# Designing a minibinder against 4-hydroxybenzoyl-CoA thioesterase

The target is 4-hydroxybenzoyl-CoA thioesterase from Bacteroides.

Target sequence: MKRKTNQQVAALTNRTTFRVRFSEIDSMQIVWHGEYVRYFEDGREAFGKQYGLDYMSIYREGYMVPIVDLTCQFKQSLSFGEEAIVETRYIACEAAKIKFEYIIYRATDQSIVATGSTIQVFLNLNKELELMNPPFYLEWKKKWNIL

Starting binder: MSIELAREAYDNVLDILKHMTDPEFAKLAYNSFLNFLRKVGKSLSDEEDKEELKRIEKEFKARFKEWWSRKFG

Computed backbone of the complex, before any changes:
Amino acid sequence: MKRKTNQQVAALTNRTTFRVRFSEIDSMQIVWHGEYVRYFEDGREAFGKQYGLDYMSIYREGYMVPIVDLTCQFKQSLSFGEEAIVETRYIACEAAKIKFEYIIYRATDQSIVATGSTIQVFLNLNKELELMNPPFYLEWKKKWNIL
Amino acid sequence: MSIELAREAYDNVLDILKHMTDPEFAKLAYNSFLNFLRKVGKSLSDEEDKEELKRIEKEFKARFKEWWSRKFG
């Protein structure tokens, strides 16, 4: 019986490069673990800019998209001055949510430094949870052939 | 609004609740779903659809209570 991996196929991806700053280093002279959440955000912003699913575009449609779940797995460390790549992977969902997976690579050898995931939900401007996919989000999925 | 929308909203709220660990977000999901069912109920005229809506609400309340007890009890 062929074992299926848990990694879902990404419908869309973005890759963006960043360089580790000195201010991101902890007392062990490696990137403090909390900075990886910020690297995920950088990737999510770059993805949103590329595909038209950024926070401001969503807000202009009348929604807020809080993160309700976040995971991070630390595989290797990064040090000051290193370049890395955050790959942001949009995972198609039927429910009214946005699922991203993240892979951070070391730029020099493409080794995996960290992985993670986020799930966002839609709130309207009255802070009520949207149970149905917003119309703009359905149109966005059609635009990118995700439906 | 139709009964099909209530079924879709039900599937969606159950899926979304799997990700929630903040009790305030969970209460928000609960109240948002009940409000959605109320809106659907106002537009239903078919008696079979009205009865299905009642079953959905009853089932959801029972499942939420059990889920809440496991998560936060």
């Amino acid at each position: 019986m062929k074992r299926k991996t848990n990694q879902q196929v990404a419908a869309l991806t973005n890759r963006t490069t960043f360089r580790v700053r000195f201010s991101e280093i902890d007392s062990m002279q490696i990137v403090w673990h909390g900075e990886y959440v910020r690297y995920f955000e950088d990737g999510r912003e770059a993805f949103g800019k590329q595909y038209g699913l950024d926070y401001m575009s969503i807000y202009r449609e009348g929604y807020m998209v809080p993160i309700v779940d976040l995971t991070c797995q630390f595989k290797q460390s990064l040090s000051f001055g290193e370049e890395a790549i955050v790959e942001t992977r949009y995972i198609a969902c039927e429910a009214a949510k946005i699922k991203f997976e993240y892979i951070i690579y070391r730029a020099t050898d493409q080794s995996i430094v960290a992985t993670g995931s986020t799930i966002q939900v839609f709130l309207n401007l009255n802070k009520e949870l949207e149970l149905m996919n917003p119309p703009f989000y359905l149109e966005w999925k059609k635009k990118w052939n995700i439906l | 609004m139709s009964i099909e929308l209530a079924r879709e909203a039900y599937d969606n709220v159950l899926d979304i609740l799997k990700h929630m660990t903040d009790p305030e977000f969970a209460k928000l999901a609960y109240n948002s779903f009940l409000n959605f069912l109320r809106k659907v109920g106002k537009s239903l005229s078919d008696e079979e659809d009205k009865e299905e809506l009642k079953r959905i609400e009853k089932e959801f309340k029972a499942r939420f209570k059990e889920w809440w007890s496991r998560k936060f009890g």

All structures and outcomes here are computational predictions, and none has been tested in the lab.

## Helices 1 and 2 around target L131

The first mutant puts A9L into the starting binder, our initial template. In helix 1, A9 rests against target L131. Predicted affinity decreases sharply. The leucine reaches target L131 and M132, but binder N12 loses its hydrogen bond to the L131 backbone, while binder E8 and F36 lose their packing on target M132 and L131, respectively. The extra bulk probably pushes these neighbours out of place.

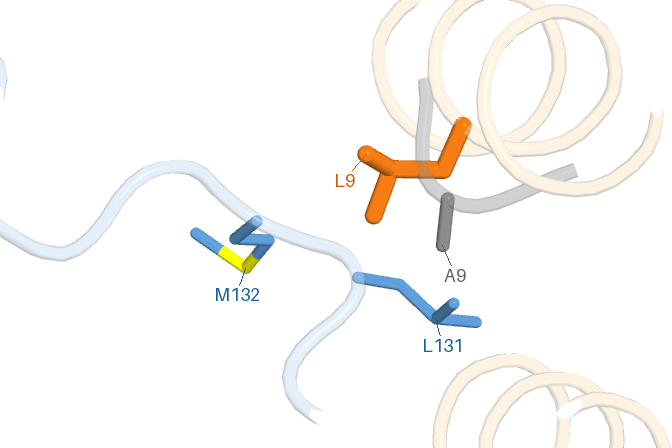
A9L beside target L131 and M132, with the old side chain in gray, the new one in orange and target residues in blue. Here and below, any dashes link polar atoms that lie close in one sampled model; only those that persist from model to model count as bonds in the text.

F25Q+F33K replaces two aromatics in helix 2: F25 lies on target P66 and V68, and F33 on target L131. The pair is predicted to be very damaging, and no reliable bound arrangement emerges. Polar side chains are likely poor partners for these nonpolar patches, though the two effects cannot be separated.

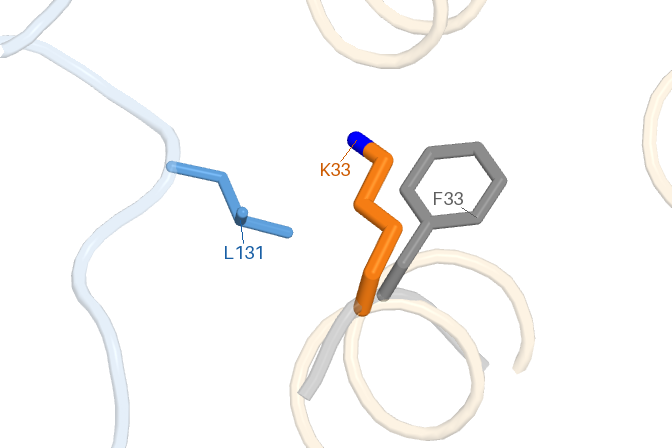
F33K near target L131, with the mutant overlaid on the template's pose.

## Facing target K97 and the L129 to M132 loop

In H19N+S32Y, the original histidine hydrogen-bonds to target K97 and sits against K97 and I119. The serine touches target L129 and hydrogen-bonds to its backbone. Predicted affinity decreases steeply, and the binder's position becomes uncertain. Asparagine may cover too little surface, tyrosine may crowd the target loop, or both.

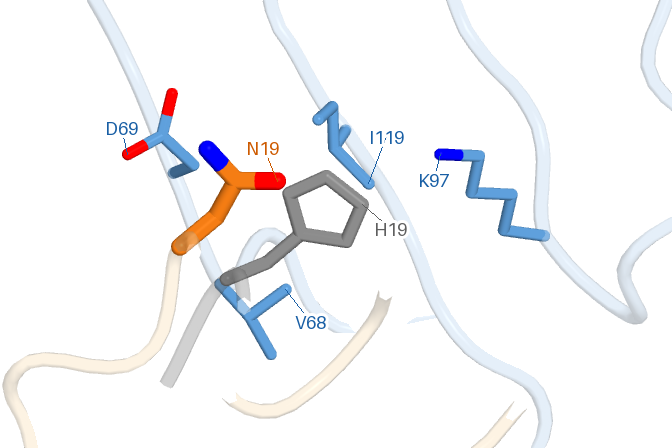
H19N with target V68, D69, K97 and I119.

D15Q+S32L changes the same serine along with D15, which contacts target A95 and forms a salt bridge with target K97. This too is predicted to be strongly damaging. There is no trustworthy pose to inspect, but the lost charge pairing and the added bulk at 32 are both plausible causes.

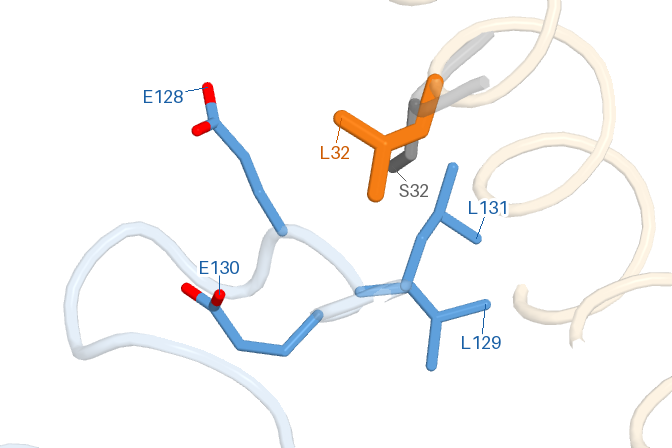
S32L alongside target E128, L129, E130 and L131.

E8Q+V13P alters helix 1, where E8 leans on target M132 and V13 on target L131. The result is a large decrease in predicted affinity, with no dependable placement of the binder. Proline lacks the backbone NH that a helix needs, making it the natural suspect, although E8Q may contribute.

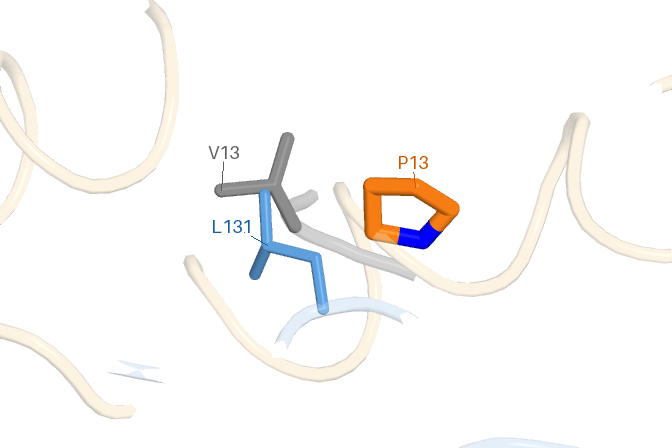
V13P next to target L131.

E8M+H19N revisits the glutamate on target M132 and the histidine on target K97 and I119. Predicted affinity decreases. M8 keeps the M132 contact and binder I16 gains one with target L129, but N19 trades both of the histidine's partners for target D69. That trade may explain the decline.

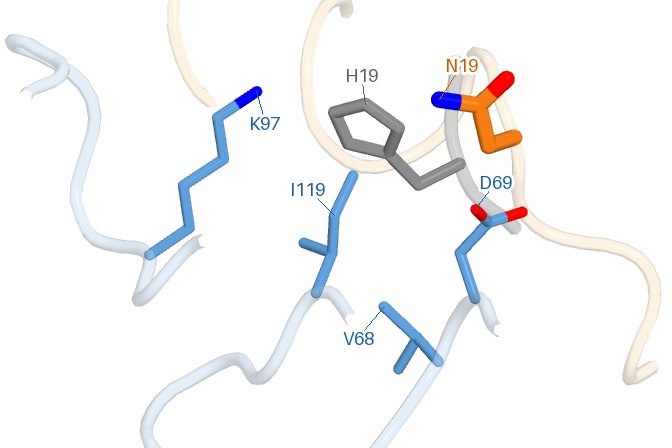
H19N among target V68, D69, K97 and I119.

L5T+I16L edits two loosely engaged helix 1 residues: L5 grazes target M132, and I16 skims target A96, V121, L129 and E130. The mutant is predicted to be advantageous and becomes the template. T5 stays marginal, whereas L16 settles against target K97 and L129. Leucine branches farther from the backbone and suits helices better than isoleucine, which could help here, but neither edit is tested alone.

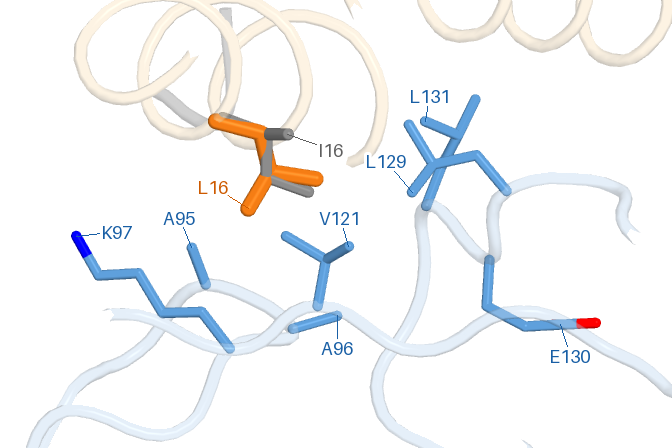
I16L with nearby target residues, including A96, K97, V121 and L129.

S32R replaces only the serine that hydrogen-bonds to the target L129 backbone. It is predicted to be damaging and is dropped. Arginine keeps that bond, contacts target L131 and forms salt bridges with target E128 and E130. Meanwhile, binder F25 leaves target P66 and V68 for L123, and binder A9 comes off target L131. The long side chain seems to shift the binder, so attractive local contacts come at the cost of packing elsewhere.

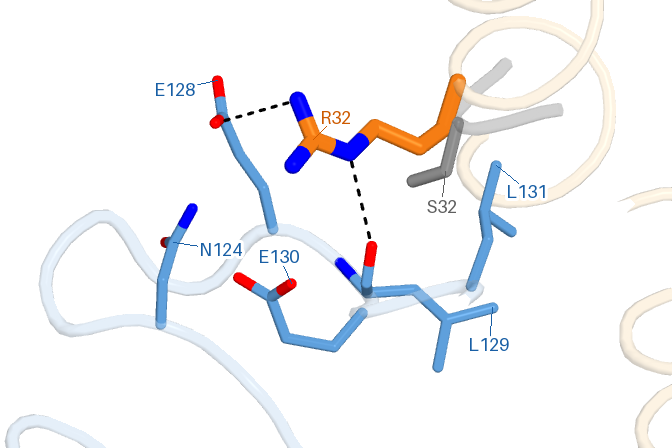
S32R with target N124, E128, L129, E130 and L131.

## The end of helix 1 and target D69 and K97

H19Y+T21H changes the histidine on target K97 and I119, plus a loop threonine that just brushes target V68. Predicted affinity increases, and both edits enter the template. Y19 gives up the hydrogen bond to K97 but spans target D69, K97 and I119, while H21 touches D69 and hydrogen-bonds to it. Binder T5, F25 and L28 also pick up target M132, L123 and K127, respectively. Broader coverage of the target's strands is a likely reason, with credit going to the pair.

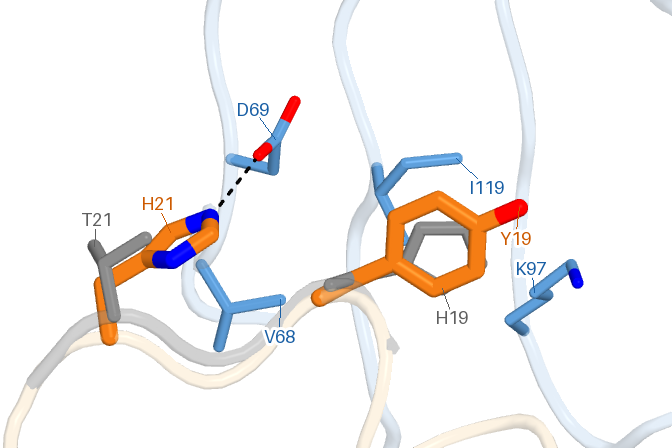
H19Y+T21H with target V68, D69, K97 and I119.

E8D+D15N shortens the residue on target M132 and neutralizes the one paired with target K97. Predicted affinity decreases, so the template stands. D8 still meets M132, and N15 still meets target A95, but the salt bridge becomes a neutral hydrogen bond. Binder T5 and L28 also lose their recently gained contacts. The lysine probably prefers a negative partner, although D15 is never changed on its own.

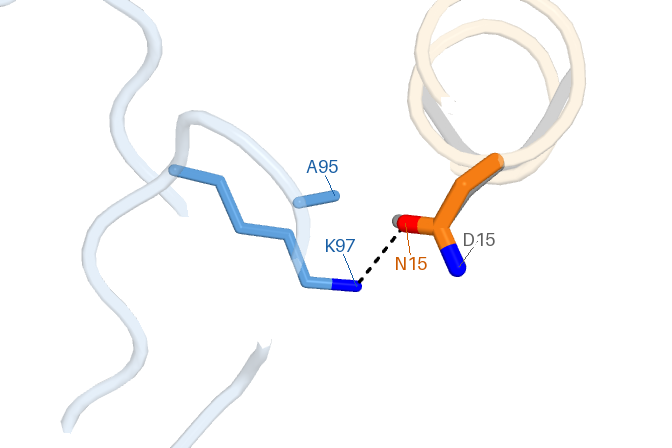
D15N beside target A95 and K97.

## Helix 2 and the surrounding scaffold

S32A removes the hydroxyl from the serine that touches target L129 and hydrogen-bonds to its backbone. The edit is predicted to be advantageous and is carried forward. A32 nestles against target L129 and L131, though the hydrogen bond disappears and binder T5, A9 and L16 lose contact with target M132, L131 and L129, respectively. A small, helix-friendly methyl group apparently suits the space by these two leucines better than a polar group does.

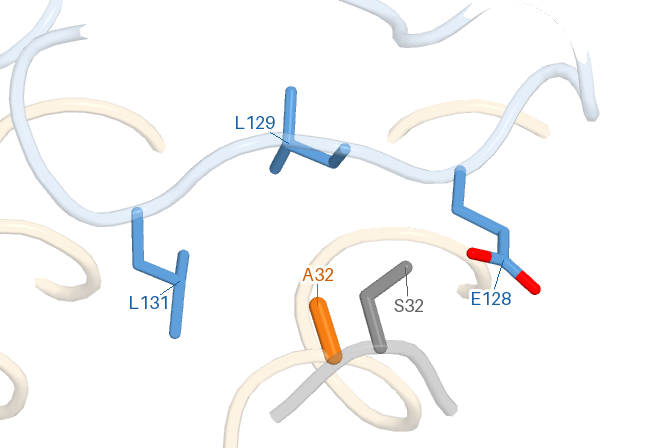
S32A with target E128, L129 and L131.

N35S+K65R changes one residue in helix 2 and one in helix 3, neither in consistent contact with the target. The pair is predicted to be tolerated, with no real gain, and is not kept. The replacements find no lasting partner either, which probably explains the flat result.

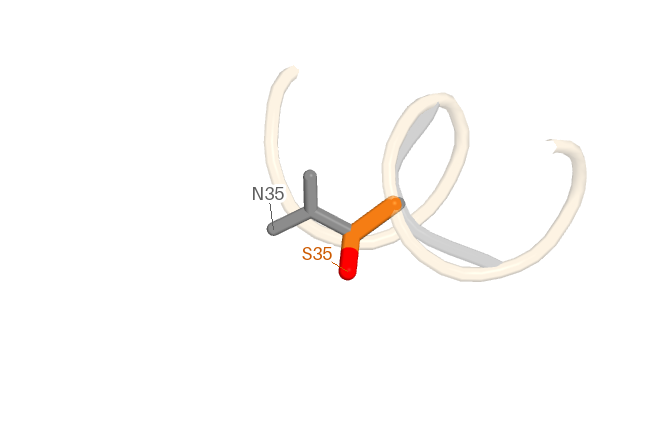
N35S, with no target residue close enough to draw.

E51R reverses a charge on helix 3, where the glutamate has no stable target partner. Predicted affinity is essentially unchanged, and the template stays. Arginine also fails to engage, suggesting that charge here matters little to the interface.

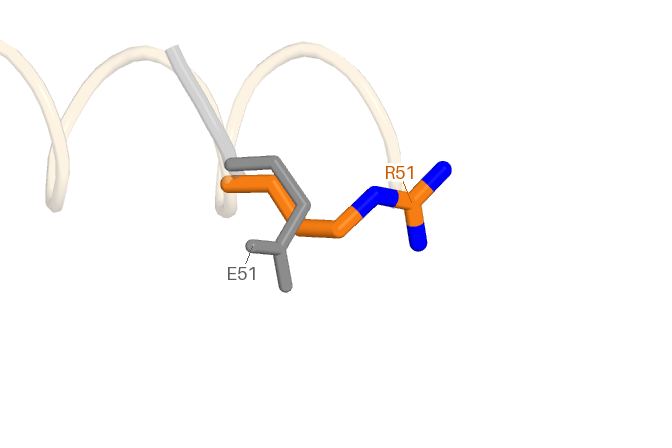
E51R, with no target residue within drawing range.

E59D shortens another helix 3 glutamate that lacks a regular target contact. This is predicted to be neutral and is left out. Aspartate preserves the charge and likewise stays off the target.

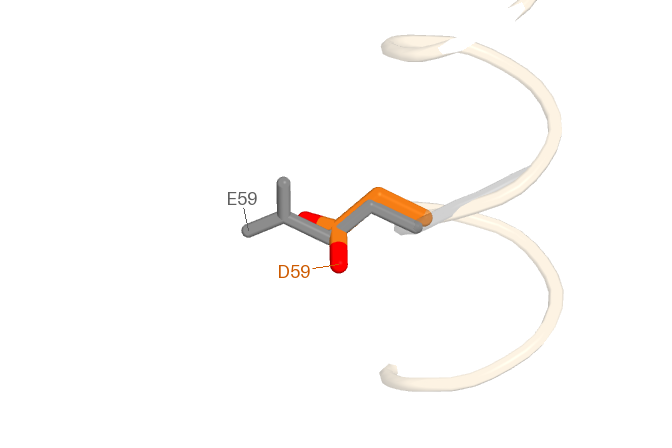
E59D, with no target residue near enough to show.

S2N sits in the binder's N-terminal loop, where the serine has no persistent hold on the target. Predicted affinity hardly moves, so S2 remains. Asparagine presumably makes little difference because it adds no steady contact.

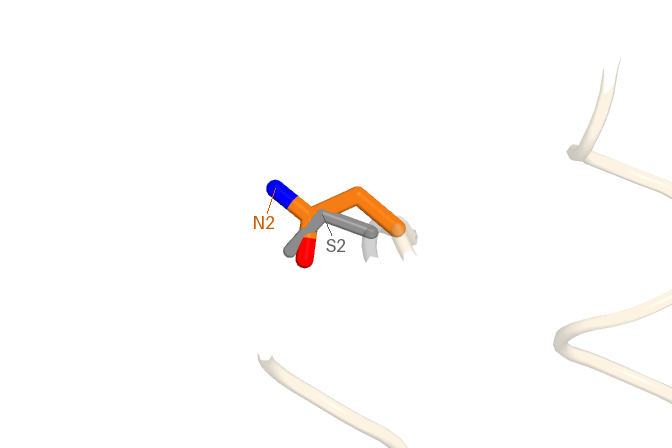
S2N, with no target residue close enough to appear.

A29G+A32V edits two helix 2 alanines: A29 lightly touches target L129, and A32 sits against target L129 and L131. The mutant is predicted to be severely damaging and is discarded. V32 retains only L131, and although binder F36 gains that same leucine, binder F25 loses target P66. Branched valine may fit the space poorly, and glycine may loosen the helix; either could be responsible.

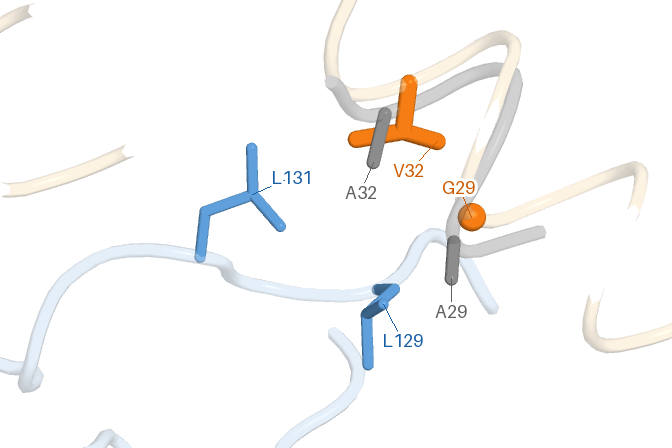
A29G+A32V beside target L129 and L131.

## The interface as a whole

The best design carries L5T+I16L+H19Y+T21H+S32A. Its interface is confidently modelled, and its predicted affinity is far above that of the starting binder.

Final binder: MSIETAREAYDNVLDLLKYMHDPEFAKLAYNAFLNFLRKVGKSLSDEEDKEELKRIEKEFKARFKEWWSRKFG

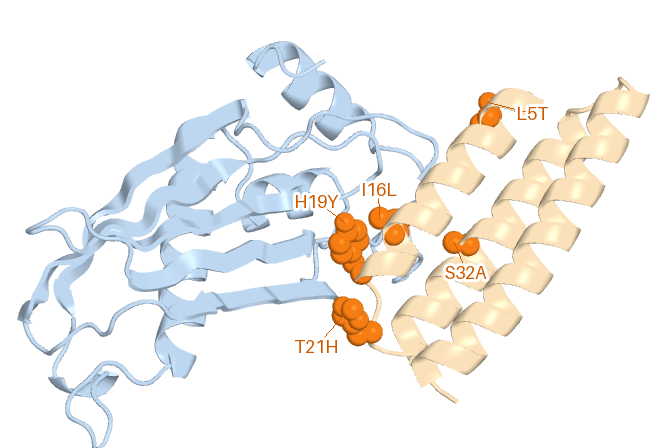
The final complex, with the target in pale blue, the binder in pale orange and side chains that differ from the start as orange spheres.

The predictions favor nonpolar cover for target L129, L131 and M132, supplied by binder V13, M20, A32, F33 and F36, with binder F25 on target P66, V68 and L123. Polar contacts complement this: binder N12 hydrogen-bonds to target R3 and the L131 backbone, and an acidic residue at binder position 15 pairs with target K97. Around target K97, I119 and D69, they favor leucine at 16, tyrosine at 19 and histidine at 21, though each arrives as part of a pair.

They also favor keeping binder positions 9 and 32 small, with alanine the best residue tried at both. Larger side chains there can add contacts while lowering predicted affinity. On the less direct evidence of paired edits, avoid polar replacements for F25 and F33, asparagine at 19, loss of the charge at 15, and proline or glycine in the contact helices. The edits tried away from the interface make little predicted difference.